The site on this target, an HTH gntR-type domain-containing protein from Streptosporangiaceae, is built largely from loops rich in proline and glycine, bordered by helical residues. The chemical problem is to cover its nonpolar patches while accommodating the exposed backbone groups and acidic side chains among them.

Target sequence: MLDRDGHIPLYRQIADIVGERILNGELTPGEPVPSETELKRDFDVAQMTARRVHRELRDRQLIHTVPGEGSFVGAPGTPRPPYLAPLYRQIADEVAATIRSGEIGANRPIPSERTLMLEHGVAKATIRQAIALLRTEGWVFTVPYRGTFASPPEHWPAPEPQSAAPPSP

The starting design is a 68-residue helical minibinder: SAEEARERRLERRARQAVVFWKRAARRGELQQQTLDLLVLILRAVERRVPGADFSADIAELRALVEAQ

A model of the two together, with the target as the first chain:
């Protein structure tokens, strides 16, 4: 519960609430924390307040931010355990693995959205999110009217697998 | 009870984290900052869950990170 009339800024109160969830083990390293949009909605605060919460949690060394993906518990470079990853990330990583292994050859089509939906038992929006991630990372490209294809190796993410994909074989 | 179920889920997640992070530490993929946080979390779980004990796991994690 927020004290909107007290002397302690709202962003600090919210950071304490989220920080306590982390320190209590309700959120573990690699797990996503509430986004700025979710904080704004859930706590009914201004955008700048929600942004300040994330900054405060980063200053406390409880989270790090990955541009375009969100904020996560732990230090920068912390792997995201597969058992905590959202389905769209798991699906994207599986497709990327079939491209890297050569099971899907360069410039060959990946399975259709319909096929992926049926194989993984997920909604179309989830598959579209996975494909968007693959495209952003350089694993696939889309040709209008033709489909989505595995990229050739020169476009793949750099071969720097420190904690490269979440610790998968 | 609902509280007992919550405690079991909390301990289960903590044990999953221990398994994962020991493997990560053996690969040199567990930073000190993240280890410090993980230790605090495991200690909090010990306080909340009767019978939970992560002392041996914490010692192993510290040793693995120190050897990196």
């Amino acid at each position: 519960m927020l004290d909107r009339d007290g002397h302690i800024p709202l962003y600090r109160q919210i950071a304490d609430i989220v920080g306590e969830r982390i320190l209590n083990g309700e959120l573990t390293p690699g797990e996503p924390v509430p986004s700025e949009t979710e904080l704004k909605r859930d706590f009914d605060v201004a955008q700048m307040t929600a942004r300040r919460v994330h900054r405060e949690l980063r200053d406390r060394q409880l989270i790090h931010t990955v541009p375009g993906e969100g904020s996560f518990v732990g230090a920068p470079g912390t792997p995201r355990p597969p058992y905590l990853a959202p389905l769209y990330r798991q699906i994207a990583d599986e497709v990327a693995a079939t491209i890297r292994s050569g099971e899907i050859g360069a410039n060959r089509p990946i399975p259709s959205e319909r096929t992926l939906m049926l194989e993984h038992g997920v909604a179309k929006a989830t598959i579209r999110q996975a494909i968007a991630l693959l495209r952003t990372e350089g694993w696939v490209f889309t040709v209008p009217y033709r489909g989505t294809f595995a990229s050739p190796p020169e476009h793949w993410p750099a071969p720097e697998p420190q904690s490269a994909a979440p610790p998968s074989p | 009870s609902a509280e007992e179920a919550r405690e079991r889920r909390l301990e289960r997640r903590a044990r999953q984290a221990v398994v994962f992070w020991k493997r990560a530490a053996r690969r040199g993929e567990l930073q000190q900052q993240t280890l410090d946080l993980l230790v605090l979390i495991l200690r909090a779980v010990e306080r909340r869950v009767p019978g939970a004990d992560f002392s041996a796991d914490i010692a192993e994690l510290r040793a693995l990170v120190e050897a990196q």

All structures and changes in binding described here come from computation, not experiment. Each mutation is made on the running best and is carried forward only where stated.

## Trial 1: R13D

Binder R13, in helix 1, forms a salt bridge with target E31 and a hydrogen bond to the backbone of target E26. The R13D variant's predicted engagement with the target fades. No reliable pose emerges, but placing an acid near a glutamate plausibly turns attraction into repulsion.

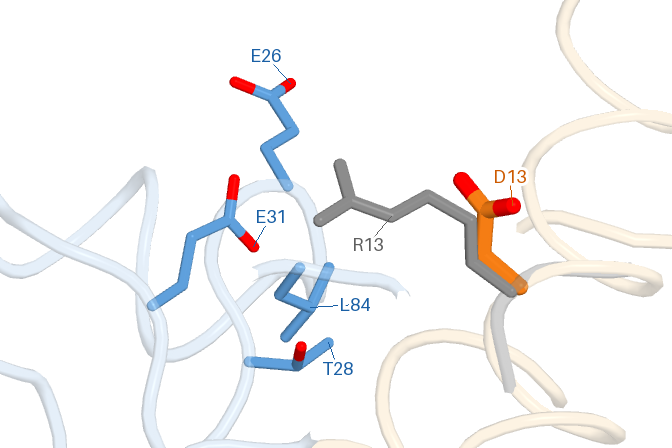
R13D laid onto the earlier pose, with the old side chain gray, the new one orange, and target E26, T28, E31 and L84 blue. Dashes in these pictures mark polar contacts in a single prediction; a bond that most other predictions lack is treated as absent in the text.

## Trial 2: Q31P

Q31, in the loop between binder helices 1 and 2, hydrogen-bonds to the backbone of target P76. Introducing Q31P is predicted to raise binding greatly, and the mutation is kept. Proline gives up that bond and rests against target T78, while binder W21 gains packing with target P81 and binder T34 with target T78. A stiffer loop may seat these neighbours better.

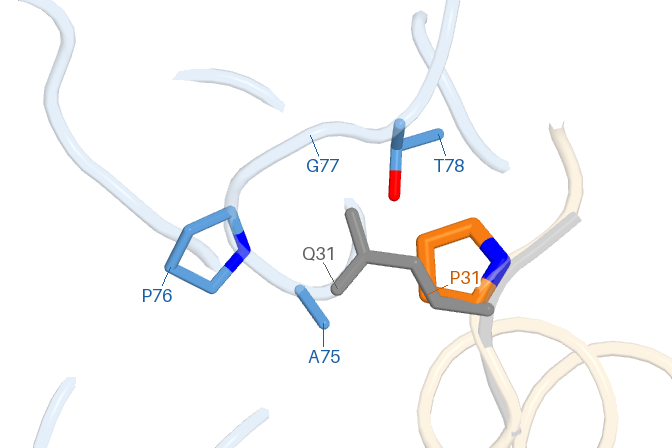
Q31P, with the old binder laid onto the new pose, beside target A75, P76, G77 and T78.

## Trial 3: R27Q

R27, in binder helix 1, has no lasting contact with the target. Should the binder carry R27Q, its computed affinity holds about steady. Glutamine makes no lasting contact either, which probably explains the indifference.

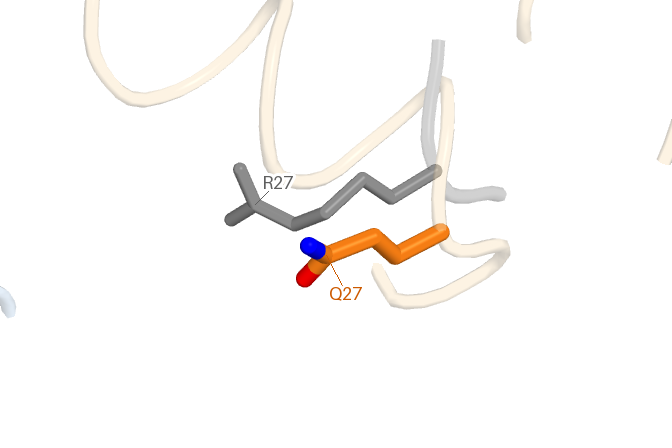
R27Q, with no target residue near enough to draw.

## Trial 4: L37W

L37, in binder helix 2, lies against target I22. The L37W variant is predicted to be a far weaker binder than the running best. It cannot be placed with confidence, and one inference is that the indole is too large for the space leucine fills.

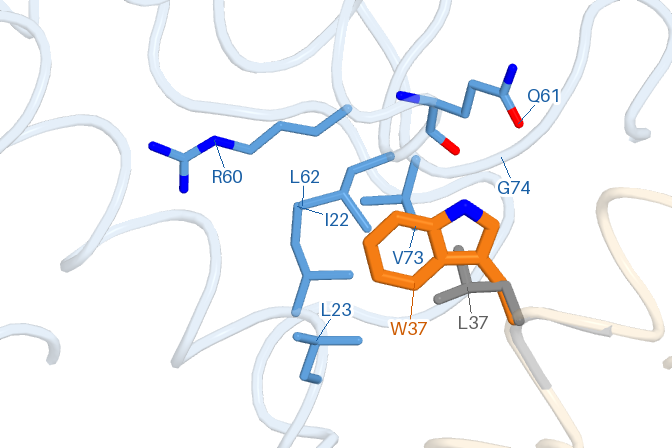
L37W laid onto the earlier pose, among target I22, L23, L62 and V73.

## Trial 5: R13M

In the running best, binder R13 still pairs with target E31. The R13M mutant looks like a step backward in the prediction. Methionine finds no stable partner, and binder I41 loses target L23, although binder P31 gains target G77. Since neutral and acidic replacements both fare worse, the positive charge probably matters.

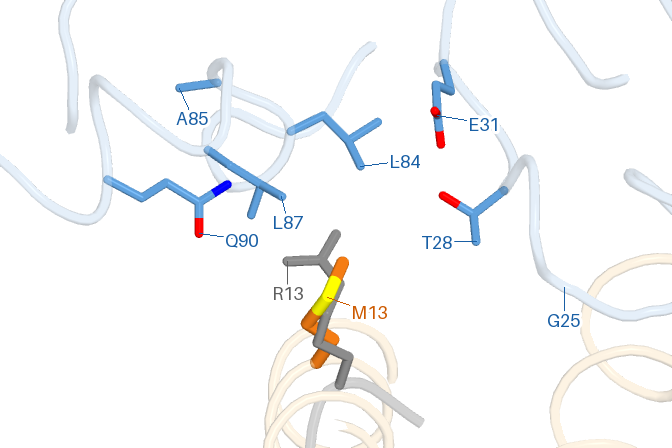
R13M near target G25, T28, E31 and L84.

## Trial 6: F20L

F20, in binder helix 1, nestles against target P79, P81 and Y83. For the F20L variant, we'd expect binding to be much weaker than the running best's. Leucine retains only P81, and a new contact between binder P31 and target G77 does not compensate. Aromatic faces stack well on proline rings, which leucine presumably cannot imitate.

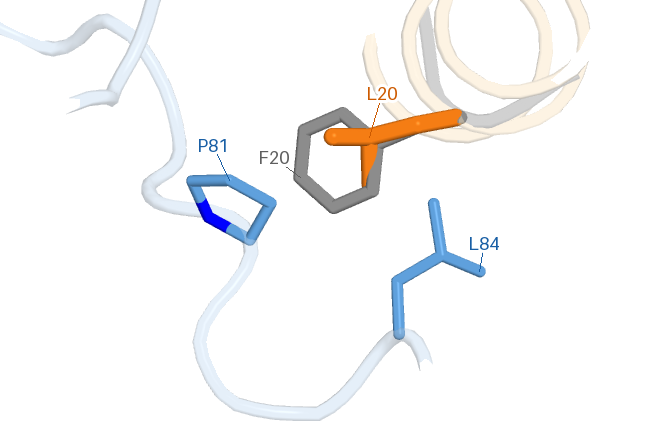
F20L, with the old binder laid onto the new pose, beside target P81 and L84.

## Trial 7: F20M

F20M puts a flexible chain in place of the same binder ring, which meets target P79, P81 and Y83. The variant's modelled engagement fades sharply. Methionine holds only P81 and the pose shifts: binder E29 and P31 gain target P79 and G77 respectively, while binder W21 loses target P81. Taken with F20L, this suggests that hydrophobicity alone is insufficient here.

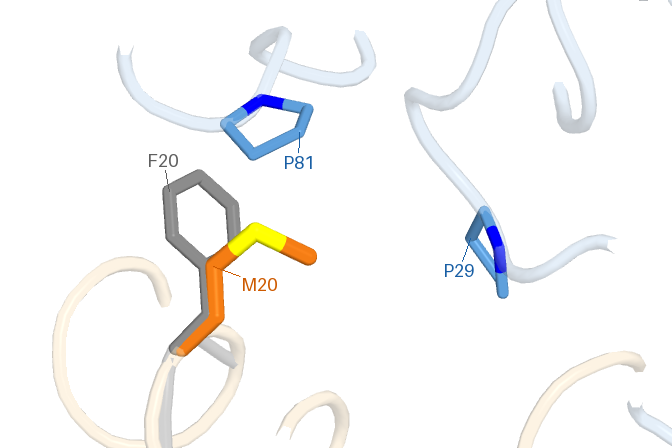
F20M, with the old binder laid onto the new pose, beside target P29 and P81.

## Trial 8: T34L

T34, in binder helix 2, touches target P29 and T78 and hydrogen-bonds to T78 and the target's A75 backbone. Introducing T34L is predicted to lower binding severely. Leucine preserves the packing but loses the hydrogen bonds; binder W21 also parts from target P81, and binder Q33 from target A75. The threonine hydroxyl likely fastens this target loop by satisfying its polar groups.

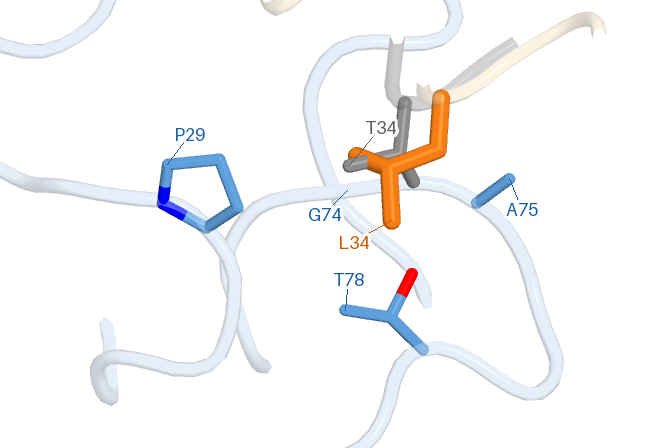
T34L among target P29, G74, A75 and T78.

## Trial 9: S1W

S1, at the binder's N-terminus, makes no persistent target contact. Should the binder carry S1W, its affinity is expected to fall. Tryptophan is similarly unengaged, and binder P31 gains target A75. The contacts do not explain the loss.

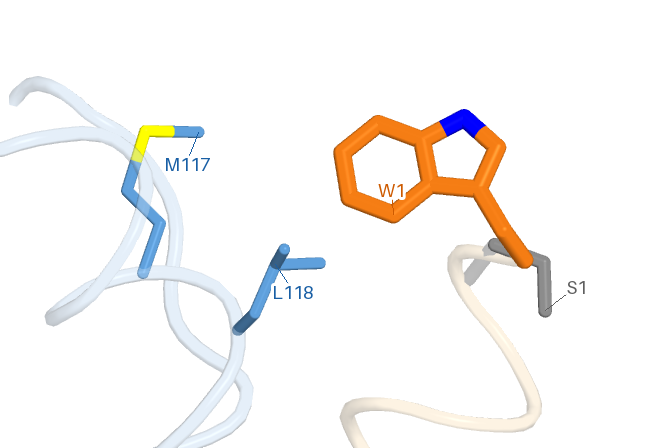
S1W, with the old binder laid onto the new pose, near target M117 and L118.

## Trial 10: L30S

L30 precedes P31 in the binder's loop and has no regular target partner. The L30S variant is computed to be a far stronger binder than the running best, and replaces it. Serine has no regular partner either, but binder P31 now also meets target A75 and G77. The benefit seems indirect, perhaps because a small polar residue lets the loop settle more favorably.

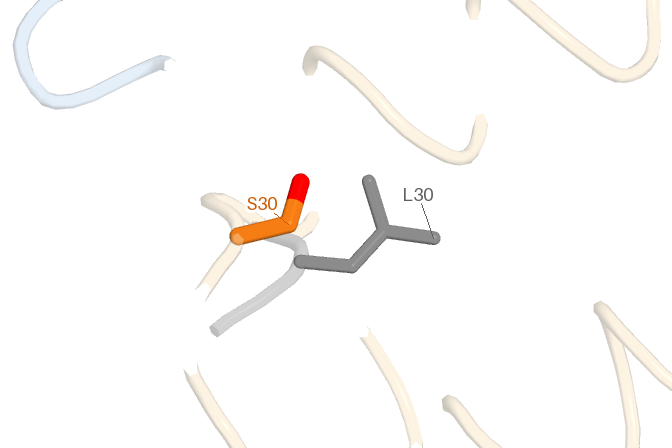
L30S, with the old binder laid onto the new pose and no target residue near enough to draw.

## Trial 11: P31D

Binder P31 now fits against target A75, G77 and T78. Honestly, the P31D mutant looks like a large step backward in predicted binding. Aspartate only grazes target A75, P76 and T78. Binder I41, A44 and R48 gain contacts around target N24 and G25, but binder L10, T34 and L38 lose packing with target G25, T78 and P29 respectively. Proline's advantage over both glutamine and aspartate probably reflects its rigid, nonpolar ring.

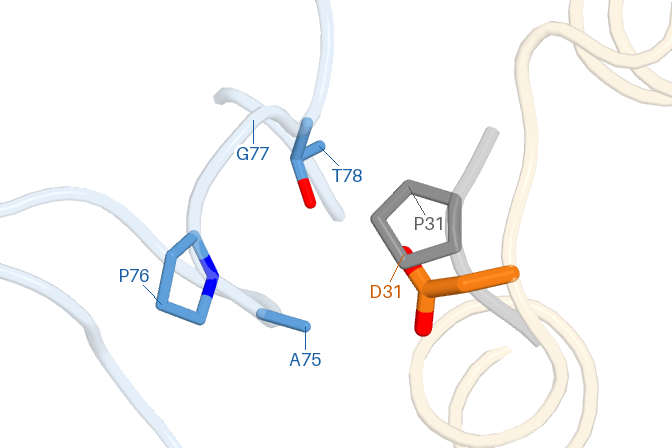
P31D beside target A75, P76, G77 and T78.

## Trial 12: E29Q

E29, in the binder's loop, just brushes target G77 and P79. For the E29Q variant, we'd expect binding on par with the running best's. Glutamine makes the same faint contacts, so the charge appears dispensable.

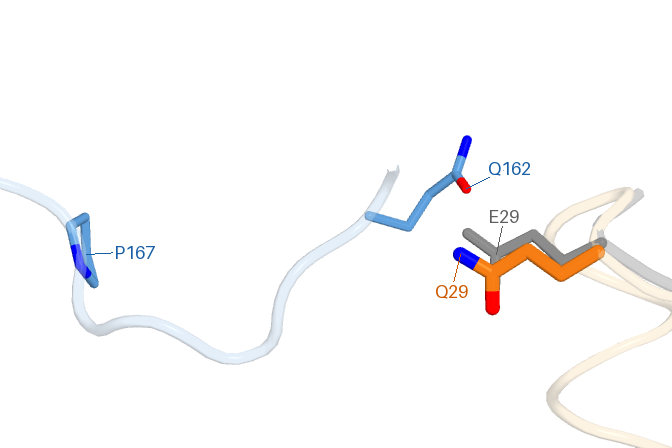
E29Q with target Q162 and P167.

## Trial 13: W21I

W21, in binder helix 1, spans target P29, T78, P79 and P81. The W21I variant's predicted engagement remains roughly steady. Isoleucine keeps only P29, while binder A17 gains target T28. Either the indole's wider reach adds little, or the new contact offsets its loss.

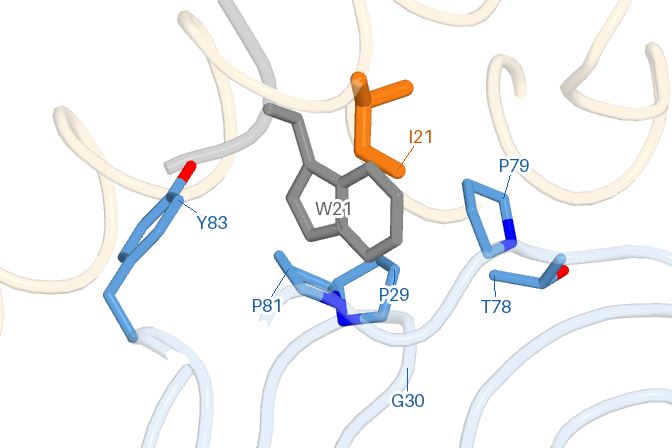
W21I among target P29, T78, P79 and P81.

## Trial 14: L40H

L40, in binder helix 2, makes glancing contact with target L23. Introducing L40H is expected to leave binding essentially intact. Histidine sits more fully against L23 to no evident benefit, suggesting a tolerant position at the interface's edge.

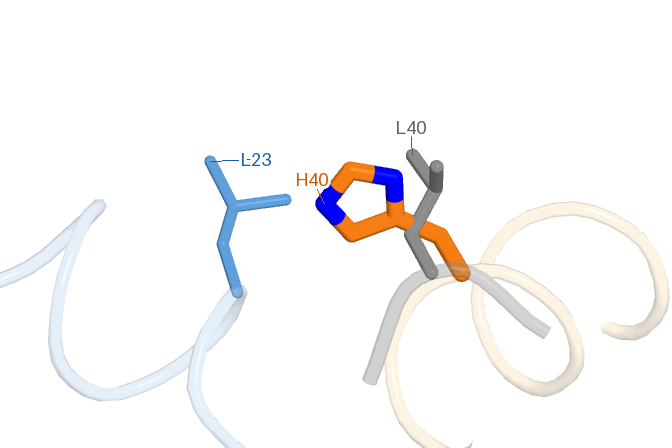
L40H beside target L23.

## Trial 15: E29S

E29S shortens and neutralizes the binder loop residue that skims target G77 and P79. Should the binder carry it, modelled affinity stays about level. Serine skims the same residues, so neither length nor charge seems important here.

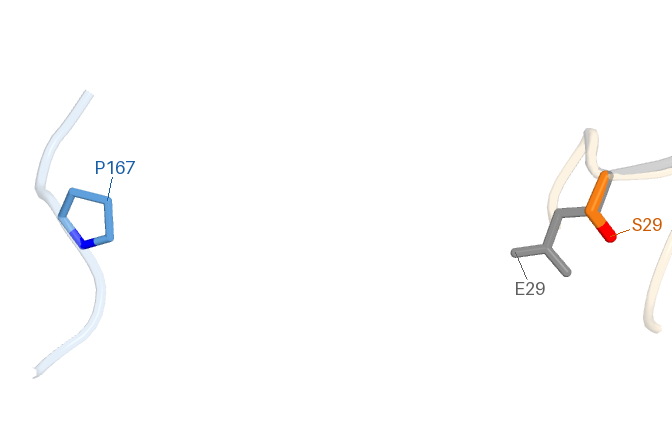
E29S with target P167.

## Trial 16: L10F

L10, in binder helix 1, leans on target G25 and E26. The L10F variant is predicted to be a weaker binder than the running best. Phenylalanine keeps only E26, and the salt bridge from binder R48 to target E26 disappears. The larger ring may disturb that charge pairing.

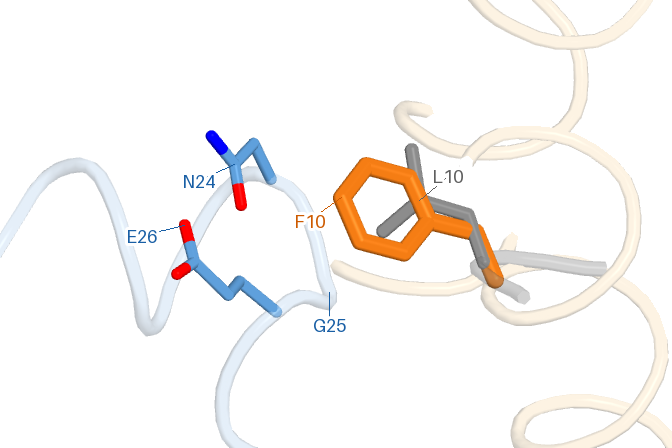
L10F beside target N24, G25 and E26.

## Trial 17: L37Y

L37Y replaces the binder leucine that abuts target I22. In the prediction, this mutant looks like a major step backward. As with tryptophan, no dependable pose results, supporting the inference that large aromatic side chains lack room here.

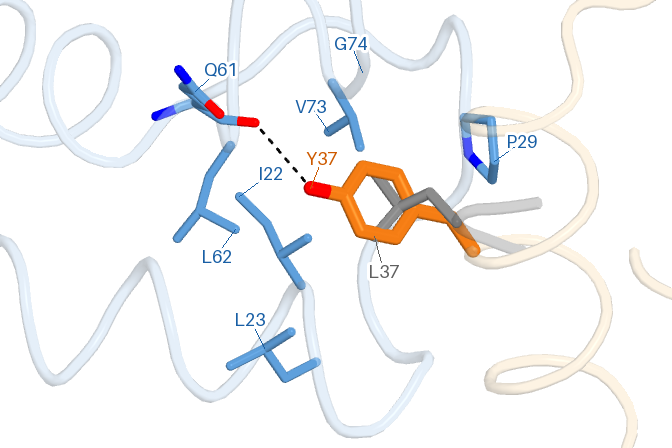
L37Y laid onto the earlier pose, among target I22, L23, P29, L62 and V73.

## Trial 18: W21H

W21H puts a smaller, more polar ring where the binder's tryptophan covers target P29, T78, P79 and P81. For this variant, we'd expect binding to be stronger than the running best's, and the mutation is kept. Histidine stays against target P29 and P79 and adds a hydrogen bond to the P29 backbone. Binder A17 gains target T28, and binder F20 gains target R80. Isoleucine also allows the A17 contact without a net gain, so the hydrogen bond is the likelier explanation.

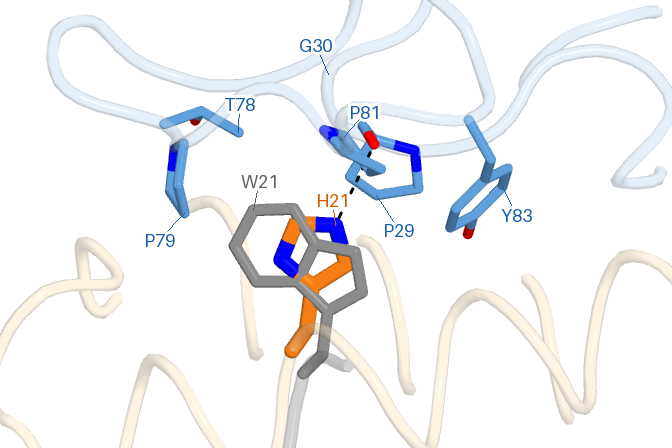
W21H among target P29, G30, T78, P79 and P81.

## The final design

The overall best carries Q31P, L30S and W21H. Its interface is confidently modelled, and its predicted binding is far stronger than the starting design's.

Final sequence: SAEEARERRLERRARQAVVFHKRAARRGESPQQTLDLLVLILRAVERRVPGADFSADIAELRALVEAQ

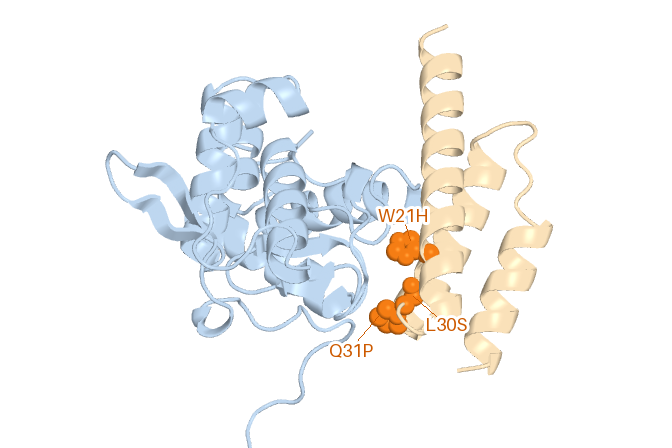
The final complex, with the target pale blue, the binder pale orange, and side chains that differ from the start as orange spheres.

## What this target wants

Along the target's loop from A75 to P81, the predictions favor an aromatic ring at binder position 20, a small hydrogen-bonding threonine at 34, and proline at 31, preceded by serine, which seems to help indirectly. At binder position 21, histidine bonded to the backbone of target P29 does better than tryptophan or isoleucine. Across the rest of the site, they favor a positive charge at binder 13 facing target E31, and leucines at binder 10 and 37, against target G25 and I22 respectively.

On the binder, the predictions argue against bulky aromatics at 10 or 37, aliphatic replacements at 20, removing the hydroxyl at 34 or the positive charge at 13, aspartate at 31 and, for unclear reasons, tryptophan at 1. Binder positions 27, 29 and 40 accept the mutations tried with little change in predicted binding.